# Side-chain swaps in a minibinder against a Rufibacter STAS domain

A protein surface rich in leucine poses a problem of fit: its nonpolar side chains offer no hydrogen bonds, so a partner must cover them by shape while accommodating the polar groups nearby. The site considered here, on a STAS domain-containing protein from Rufibacter, is such a surface, formed mostly by helices and partly by loops. The binder is a helical miniprotein of 88 residues. All structures are models, and every verdict on binding is a prediction from scoring the modeled interface, not a measurement.

Target sequence: MMQKIITEKIGGKVIIVLQGDVDASDMRLSRRLTSPQSRSLEFNIWIDCSAVECIKTHGLCHFVNQLLLLKGANVSVMLLGLAEHQQRLLQLLHLDPLFTIVPDFEEAYQLVQAS

Starting binder: SKFSSEELFYIILVLKMMARAFRKGDKKKMKKPGKILEGLLSGDEKTRKDYLKHLEDEENIKKLMKEFGITPEEYEEAKKFVKSLENQ

In silico complex, binder last:
């Protein structure tokens, strides 16, 4: 599924929601992050990991690679509905502490509202 | 996915090298595993097989693991992870 990018304002923050096949190099994403109007705002990226696609060999490795690219850009990244295999791979790689992991959008909303 | 368990195992080892370099903040050290990963995930079958053959050489993989600080225990962890995917 092609990457879907949704921008919302929640709790005084700009949230960029990524759905589908995550692509950190997507020009639509970089344009949002480098916009002059967005430079005074705190950005949070939410990745919807609840997609139906099972963790498959290439999808799992591509997923991790995209996460590293996003984290290397020094933006806050939240992972929503992460599948068990994705969690285990992040733990195996010792990358899980770099992300905020929540089960769904409701918990993501609550975290943003409480901050 | 079309990857065999053996291919996946080496992909995961290279990801561990890349992730370790990333966690240490060493961008230069990410380049080598990054290039290997591109080769292993290439759409070109010959390219994938050439990279896999290089990594399957015991001397080559041991040298690479030493370079990136990947322990024999981590090597076994990657094997177990790949096996766990086969049981689902």
């Amino acid at each position: 599924m092609m990457q879907k990018i949704i921008t919302e304002k929640i709790g005084g923050k700009v949230i960029i929601v990524l759905q589908g096949d995550v692509d950190a190099s997507d020009m639509r994403l970089s344009r949002r992050l480098t916009s002059p109007q967005s430079r005074s705002l705190e950005f949070n990226i939410w990745i919807d990991c609840s997609a139906v696609e099972c963790i498959k060999t290439h999808g799992l490795c591509h997923f991790v690679n995209q996460l590293l690219l996003l984290k290397g850009a020094n933006v806050s990244v939240m992972l929503l509905g992460l599948a068990e295999h994705q969690q285990r791979l992040l733990q195996l790689l010792h990358l899980d502490p770099l992300f905020t992991i929540v089960p769904d959008f409701e918990e993501a909303y609550q975290l943003v509202q409480a901050s | 996915s079309k990857f065999s368990s053996e291919e996946l195992f080496y992909i995961i080892l290279v990801l561990k090298m890349m992730a370790r370099a990333f966690r240490k903040g060493d961008k230069k050290k990410m380049k080598k595993p990054g290039k290997i990963l591109e080769g292993l995930l290439s759409g070109d079958e010959k390219t994938r097989k050439d990279y896999l053959k290089h990594l399957e050489d015991e001397e080559n993989i041991k040298k690479l693991m030493k370079e990136f600080g990947i322990t024999p225990e981590e090597y076994e962890e990657a094997k177990k992870f790949v096996k766990s995917l086969e049981n689902q």

In the starting model, binder helix 1 runs across target C61, V64, L68, L93 and L95. Helix 5 meets target L60, H85, R88, L89 and L92, and an N-terminal loop reaches target T57 and H58. Every swap is made in the binder, and each variant is compared with the template, the best design up to that point.

## 1. F81D and L85V

With F81D and L85V together, predicted affinity falls sharply. In the template, these helix 5 residues both meet the target: F81 lies against L60, R88, L89 and L92, and L85 against H85. The variant cannot be placed reliably. A carboxylate among leucines is a likely liability, but the two swaps are not separated here.

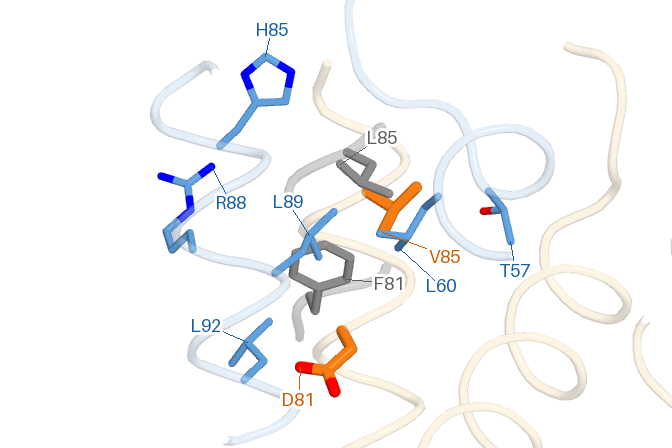
F81D and L85V near target L60, H85, R88, L89 and L92, with old side chains gray, new ones orange and target residues blue. The close-ups each come from a single predicted structure, whose polar contacts are dashed; the description keeps to bonds found in a majority of the models.

## 2. F3W and A19L

The variant carrying F3W and A19L comes out far behind in the prediction. Binder F3, in the loop, rests on target T57 and H58, while A19, in helix 1, touches target L95. Both swaps add bulk, and no dependable pose results. Either could be responsible on this evidence.

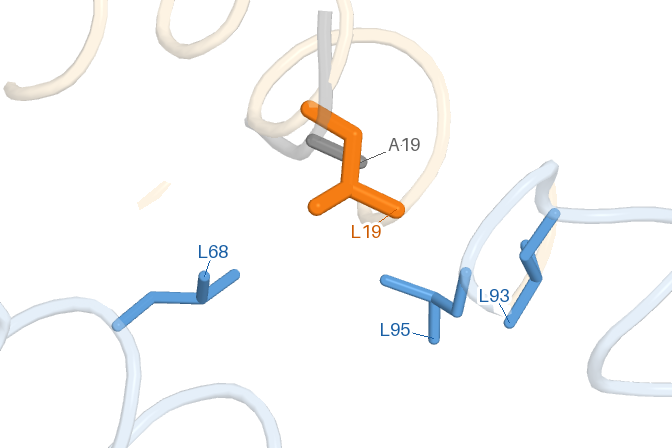
A19L with target L68, L93 and L95.

## 3. F22T

F22T is greatly inferior by the score. The phenyl ring on helix 1 spans target L68, K71 and L98, whereas threonine reaches only L68. Binder R23 also loses touch with target L95. New hydrogen bonds, from the binder's F3 backbone to target H58 and from binder K27 to the target's G72 backbone, apparently cannot replace the nonpolar cover of the ring.

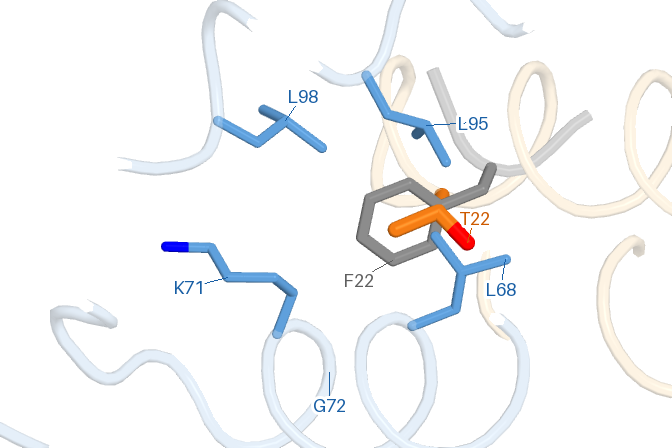
F22T with target L68, K71, G72, L95 and L98.

## 4. A19L

Predicted affinity falls steeply with A19L alone. The alanine methyl sits against target L95, and with leucine in its place the model finds no convincing arrangement. Helix 1 probably passes too close to the target to admit a larger group. This swap would suffice to explain variant 2, leaving the effect of F3W unknown.

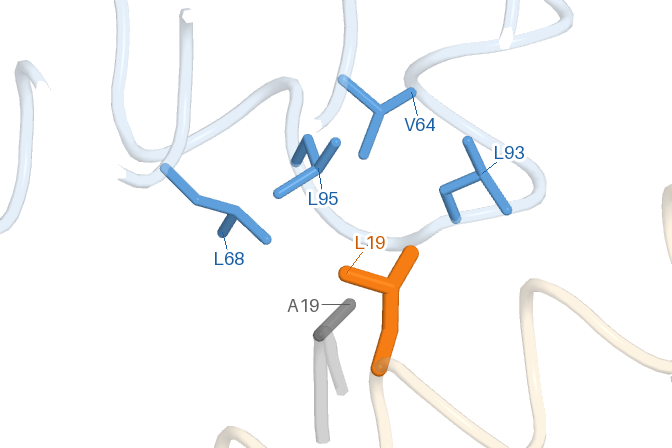
A19L with target V64, L68, L93 and L95.

## 5. F3G

F3G comes out about level with the template in the prediction. Glycine gives up the loop's contacts with target T57 and H58, and binder R23 slips off target L95. The ring at position 3 thus seems to contribute little, despite touching the target. The template is retained.

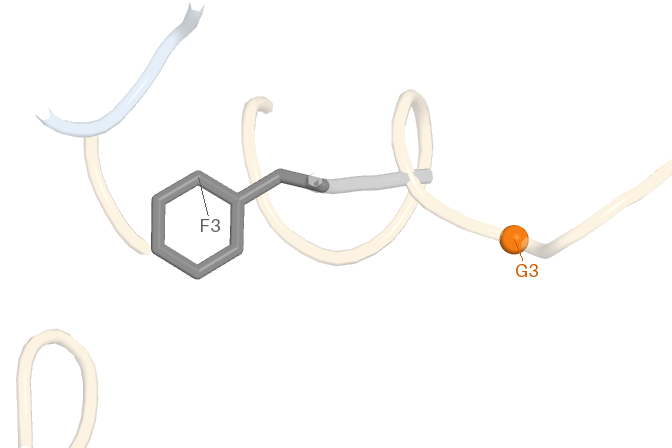
F3G, with the old binder laid onto the new pose and no target residue near enough to draw.

## 6. F3L

Predicted affinity is essentially unchanged by F3L. Leucine meets target T57 and H58 just as phenylalanine does. Together with the glycine result, this suggests a tolerant loop position, and F3 stays.

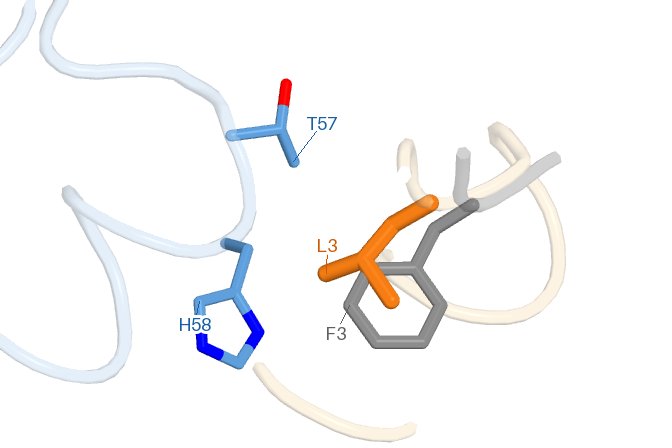
F3L with target T57 and H58.

## 7. R23E

R23E leaves the design far inferior by the score. The arginine, on helix 1, donates a hydrogen bond to the backbone of target L93 and lies along target H94 and L95. Glutamate is shorter, oppositely charged and unable to donate to a backbone carbonyl. Any of these differences may explain why the variant has no trustworthy pose.

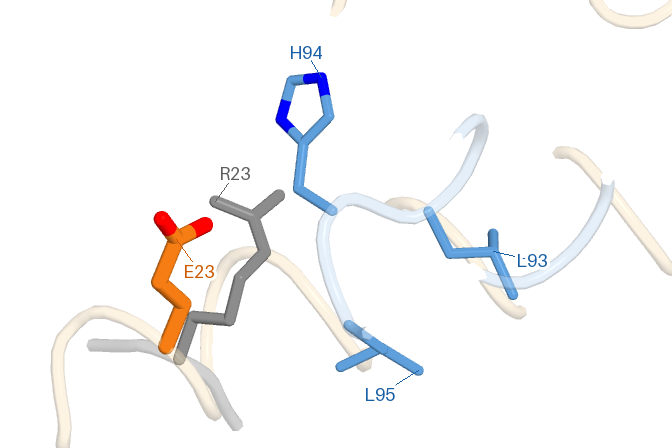
R23E with target L93, H94 and L95.

## 8. F81I and Q88E

Combining F81I with Q88E puts the design far behind in the prediction. Binder F81 covers target L60, R88, L89 and L92, while binder Q88, at the C-terminus, only grazes target H85 and R88. The variant's placement is uncertain. Isoleucine is hydrophobic but lacks the ring's reach, which makes it the likelier cause, although Q88E cannot be excluded.

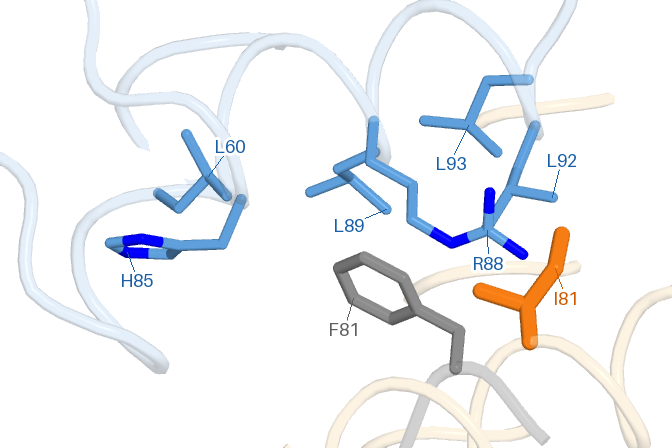
F81I with target L60, H85, R88, L89, L92 and L93.

## 9. M18K

With M18K, predicted affinity rises. Methionine, in helix 1, touches target L68; lysine preserves that contact and adds a hydrogen bond to target N65. Its methylene chain can lie against the leucine while its amino group reaches the amide, which plausibly suits this boundary between nonpolar and polar surface. The variant becomes the template.

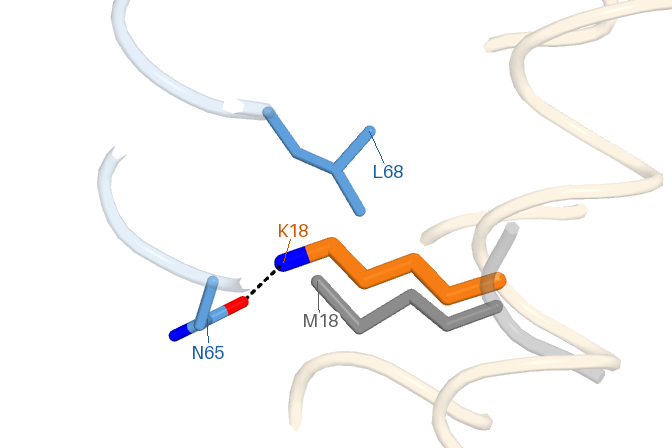
M18K with target N65 and L68.

## 10. L41M

L41M is on a par with the template by the score. This helix 2 position shifts its contact from target H62 to target C61, and binder R23 gains a hydrogen bond to the backbone of target H94. The changes bring no evident net benefit, so leucine remains.

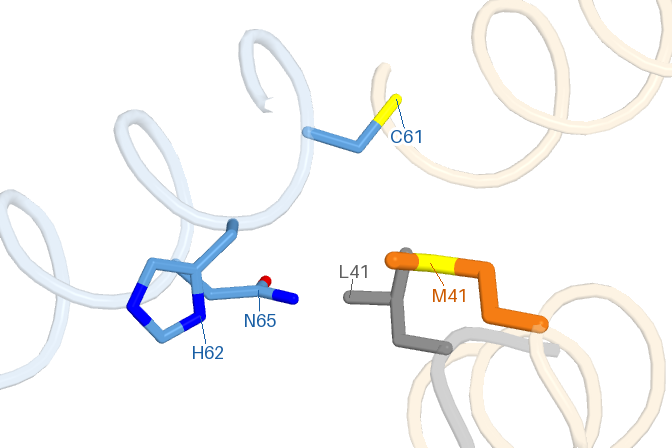
L41M with target C61, H62 and N65.

## 11. F81V

F81V causes a large fall in predicted affinity. Valine keeps the contact with target L92 but no longer reaches target L60, R88 or L89, and binder R23 loses target L95. This single swap shows that hydrophobicity alone is insufficient at position 81. A need for the broad ring would also fit variants 1 and 8.

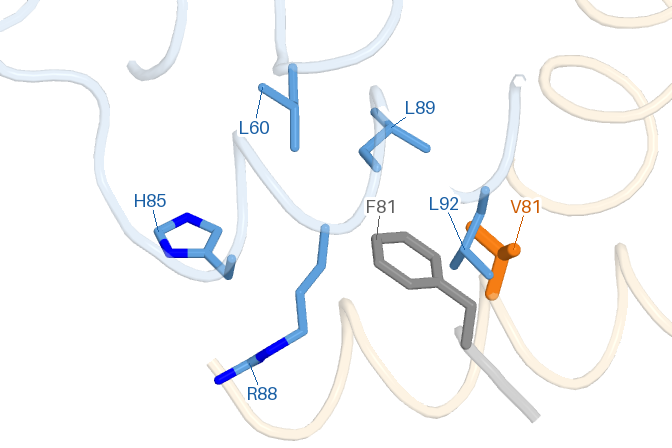
F81V with target L60, H85, R88, L89 and L92.

## 12. A78W

The A78W variant comes out far behind in the prediction. Alanine, in helix 5, just brushes target L92, whereas tryptophan presses against both L92 and L93. Binder F3, L8 and A19 gain contacts with target H58, T57 and L93, respectively, while binder E77 loses target L92. The contacts do not explain so large a setback, though the bulky indole may strain the fit.

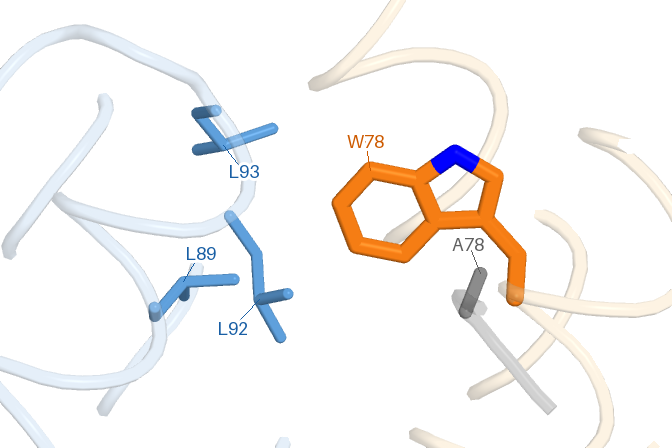
A78W with target L89, L92 and L93.

## 13. A19M

A19M is inferior by the score, and by a wide margin. Replacing the methyl group that faces target L95 again leaves the complex without a reliable model. Flexible, unbranched methionine fares as leucine does, pointing to size as the probable obstacle.

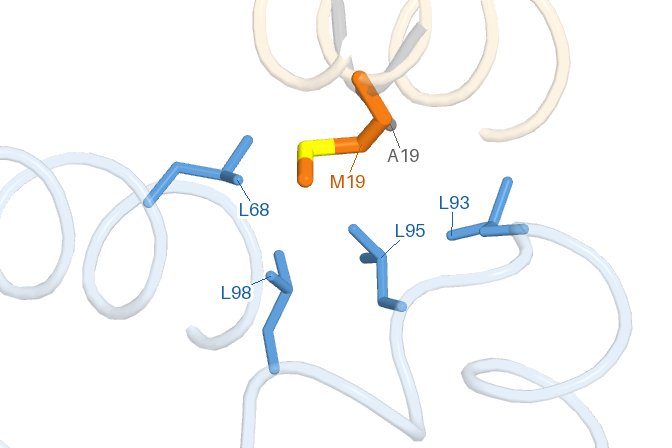
A19M with target L68, L93, L95 and L98.

## 14. I12V and A78V

Together, I12V and A78V come out ahead in the prediction. In helix 1, I12 touches target C61 and L89, while the shorter valine only skims L89, L92 and L93. In helix 5, V78 makes fuller contact with target L92 than alanine does, and binder E77 loses that contact. Binder L37 and L41 now reach target C61, and F3 reaches target H58.

Trimming one side chain while modestly enlarging another may let the helices settle more closely, but neither swap can be credited alone. Both enter the template.

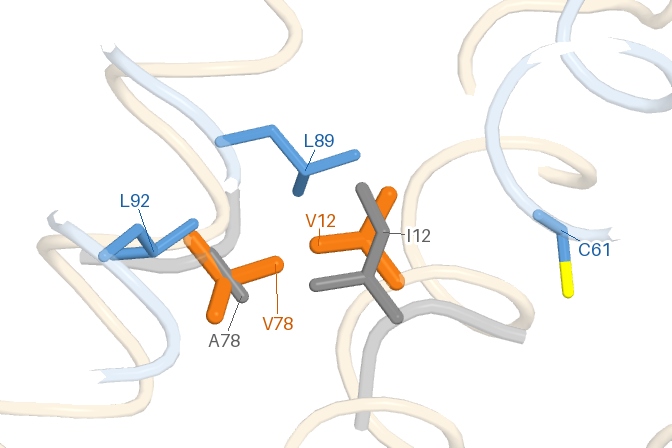
I12V and A78V with target C61, L89 and L92.

## 15. E38A and M65Q

Predicted affinity holds roughly steady with E38A and M65Q. Neither binder position, in helix 2 and helix 4 respectively, touches the target consistently before or after the swaps, which fits the neutral result. The pair is not adopted.

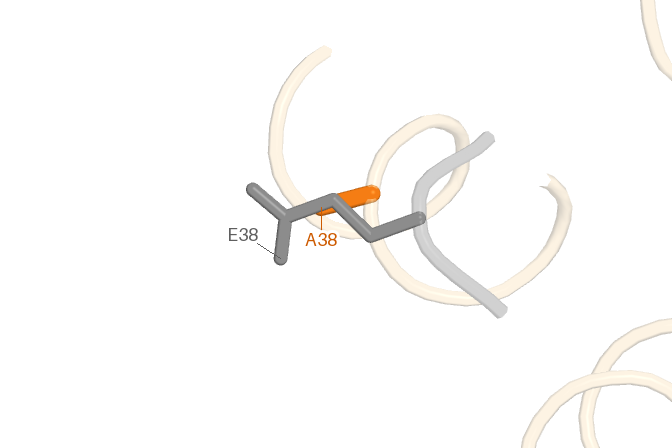
E38A, with no target residue near enough to draw.

## 16. L8K and F22N

L8K paired with F22N is far inferior by the score. In the template's helix 1, L8 touches target T57, and F22 covers target L68, K71, G72 and L98. The variant yields no credible pose. Losing the ring could be enough, given F22T, but the share of L8K is unresolved.

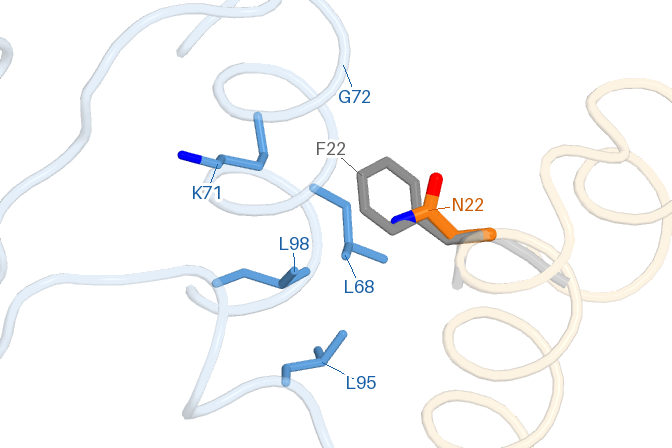
F22N, with the variant laid onto the earlier design's pose, beside target L68, K71, G72, L95 and L98.

## 17. L41M

On the current template, L41M again comes out about even in the prediction. Leucine now lies against target H58 and C61; methionine makes only glancing contact with target C61, H62 and N65, and binder L37 loses target C61. The exact packing of helix 2 appears to matter little, and L41 is kept.

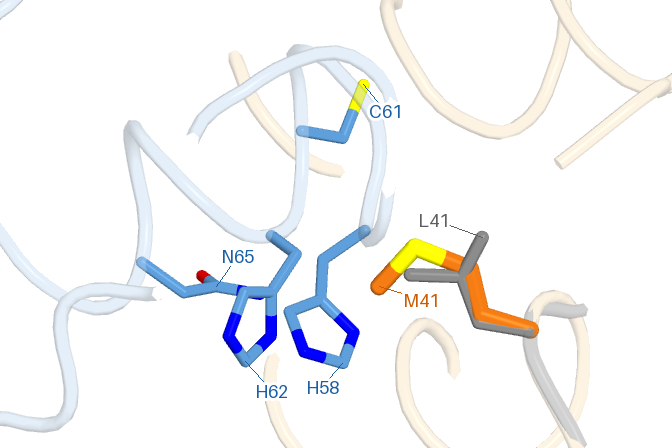
L41M with target H58, C61, H62 and N65.

## 18. I11A

Predicted affinity rises with I11A. Alanine, in helix 1, still touches target C61 despite its smaller size. Binder L37 moves from target C61 to N65, L41 gains target H62, and V78 loses target L92. Removing the branched side chain may ease crowding around the cysteine and let helix 2 reseat. This variant becomes the template.

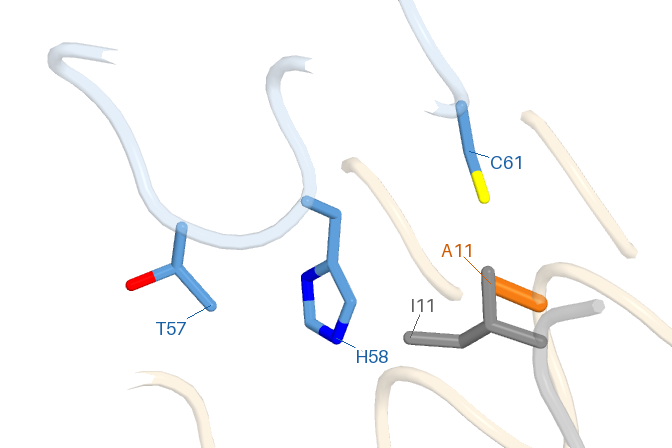
I11A with target T57, H58 and C61.

## 19. K2M and A19P

The K2M and A19P variant finishes far behind in the prediction. Binder K2, in the loop, has no persistent target contact, whereas A19 faces target L95. The variant cannot be positioned with confidence. Proline lacks the backbone NH needed for helical hydrogen bonding and is the likelier cause, though it is not tested alone.

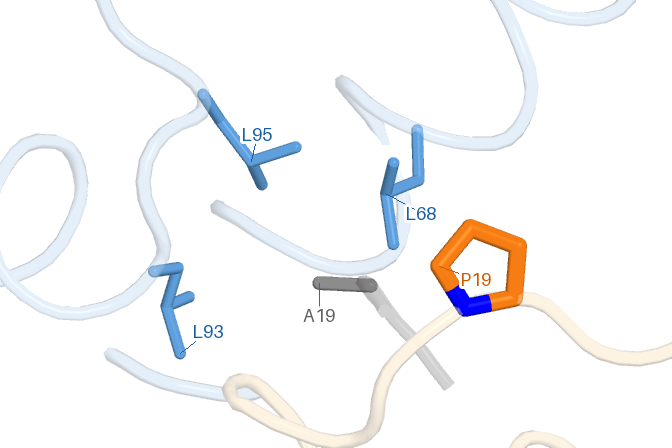
A19P, with the variant laid onto the earlier design's pose, beside target L68, L93 and L95.

## The final design and what the predictions favor

The best design is variant 18, which carries I11A, I12V, M18K and A78V. It comes out far ahead of the starting binder in the prediction, and its interface is modeled with confidence.

Final binder: SKFSSEELFYAVLVLKMKARAFRKGDKKKMKKPGKILEGLLSGDEKTRKDYLKHLEDEENIKKLMKEFGITPEEYEEVKKFVKSLENQ

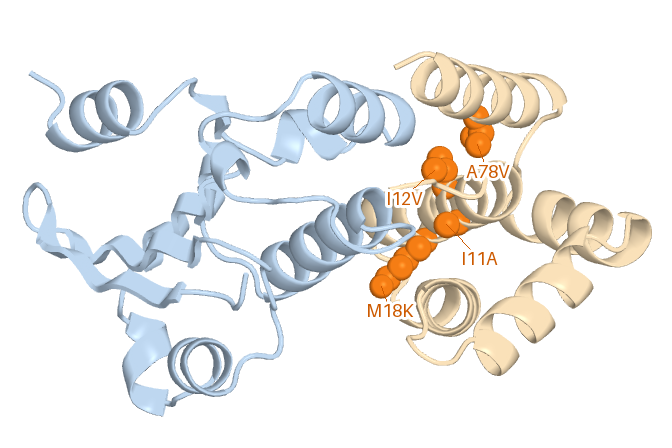
The whole final complex, with the target pale blue, the binder pale orange and side chains that differ from the start as orange spheres.

The predictions favor two aromatic anchors on the binder: F22 over target L68, K71, G72 and L98, and F81 over target L60, R88, L89 and L92. Between them, they favor compact residues: alanine at 19 against target L95, alanine at 11 against target C61, and valines at 12 and 78, which are supported only as a pair. Binder L15 also lies across target C61, V64, N65 and L93, though it is never varied.

Around this nonpolar center, long basic side chains suit the site. Binder K18 touches target L68 while hydrogen-bonding to N65, and R23 lies along target H94 and L95. Hydrogen bonds from binder K16 to the target's L92 backbone and from S84 to target R88 persist but are untested. Binder positions 3, 38, 41 and 65 accept certain swaps with little predicted change.

The changes to avoid, according to the predictions, are shrinking either aromatic anchor, enlarging position 19 or probably placing proline there, inserting tryptophan at 78, and reversing the charge at 23.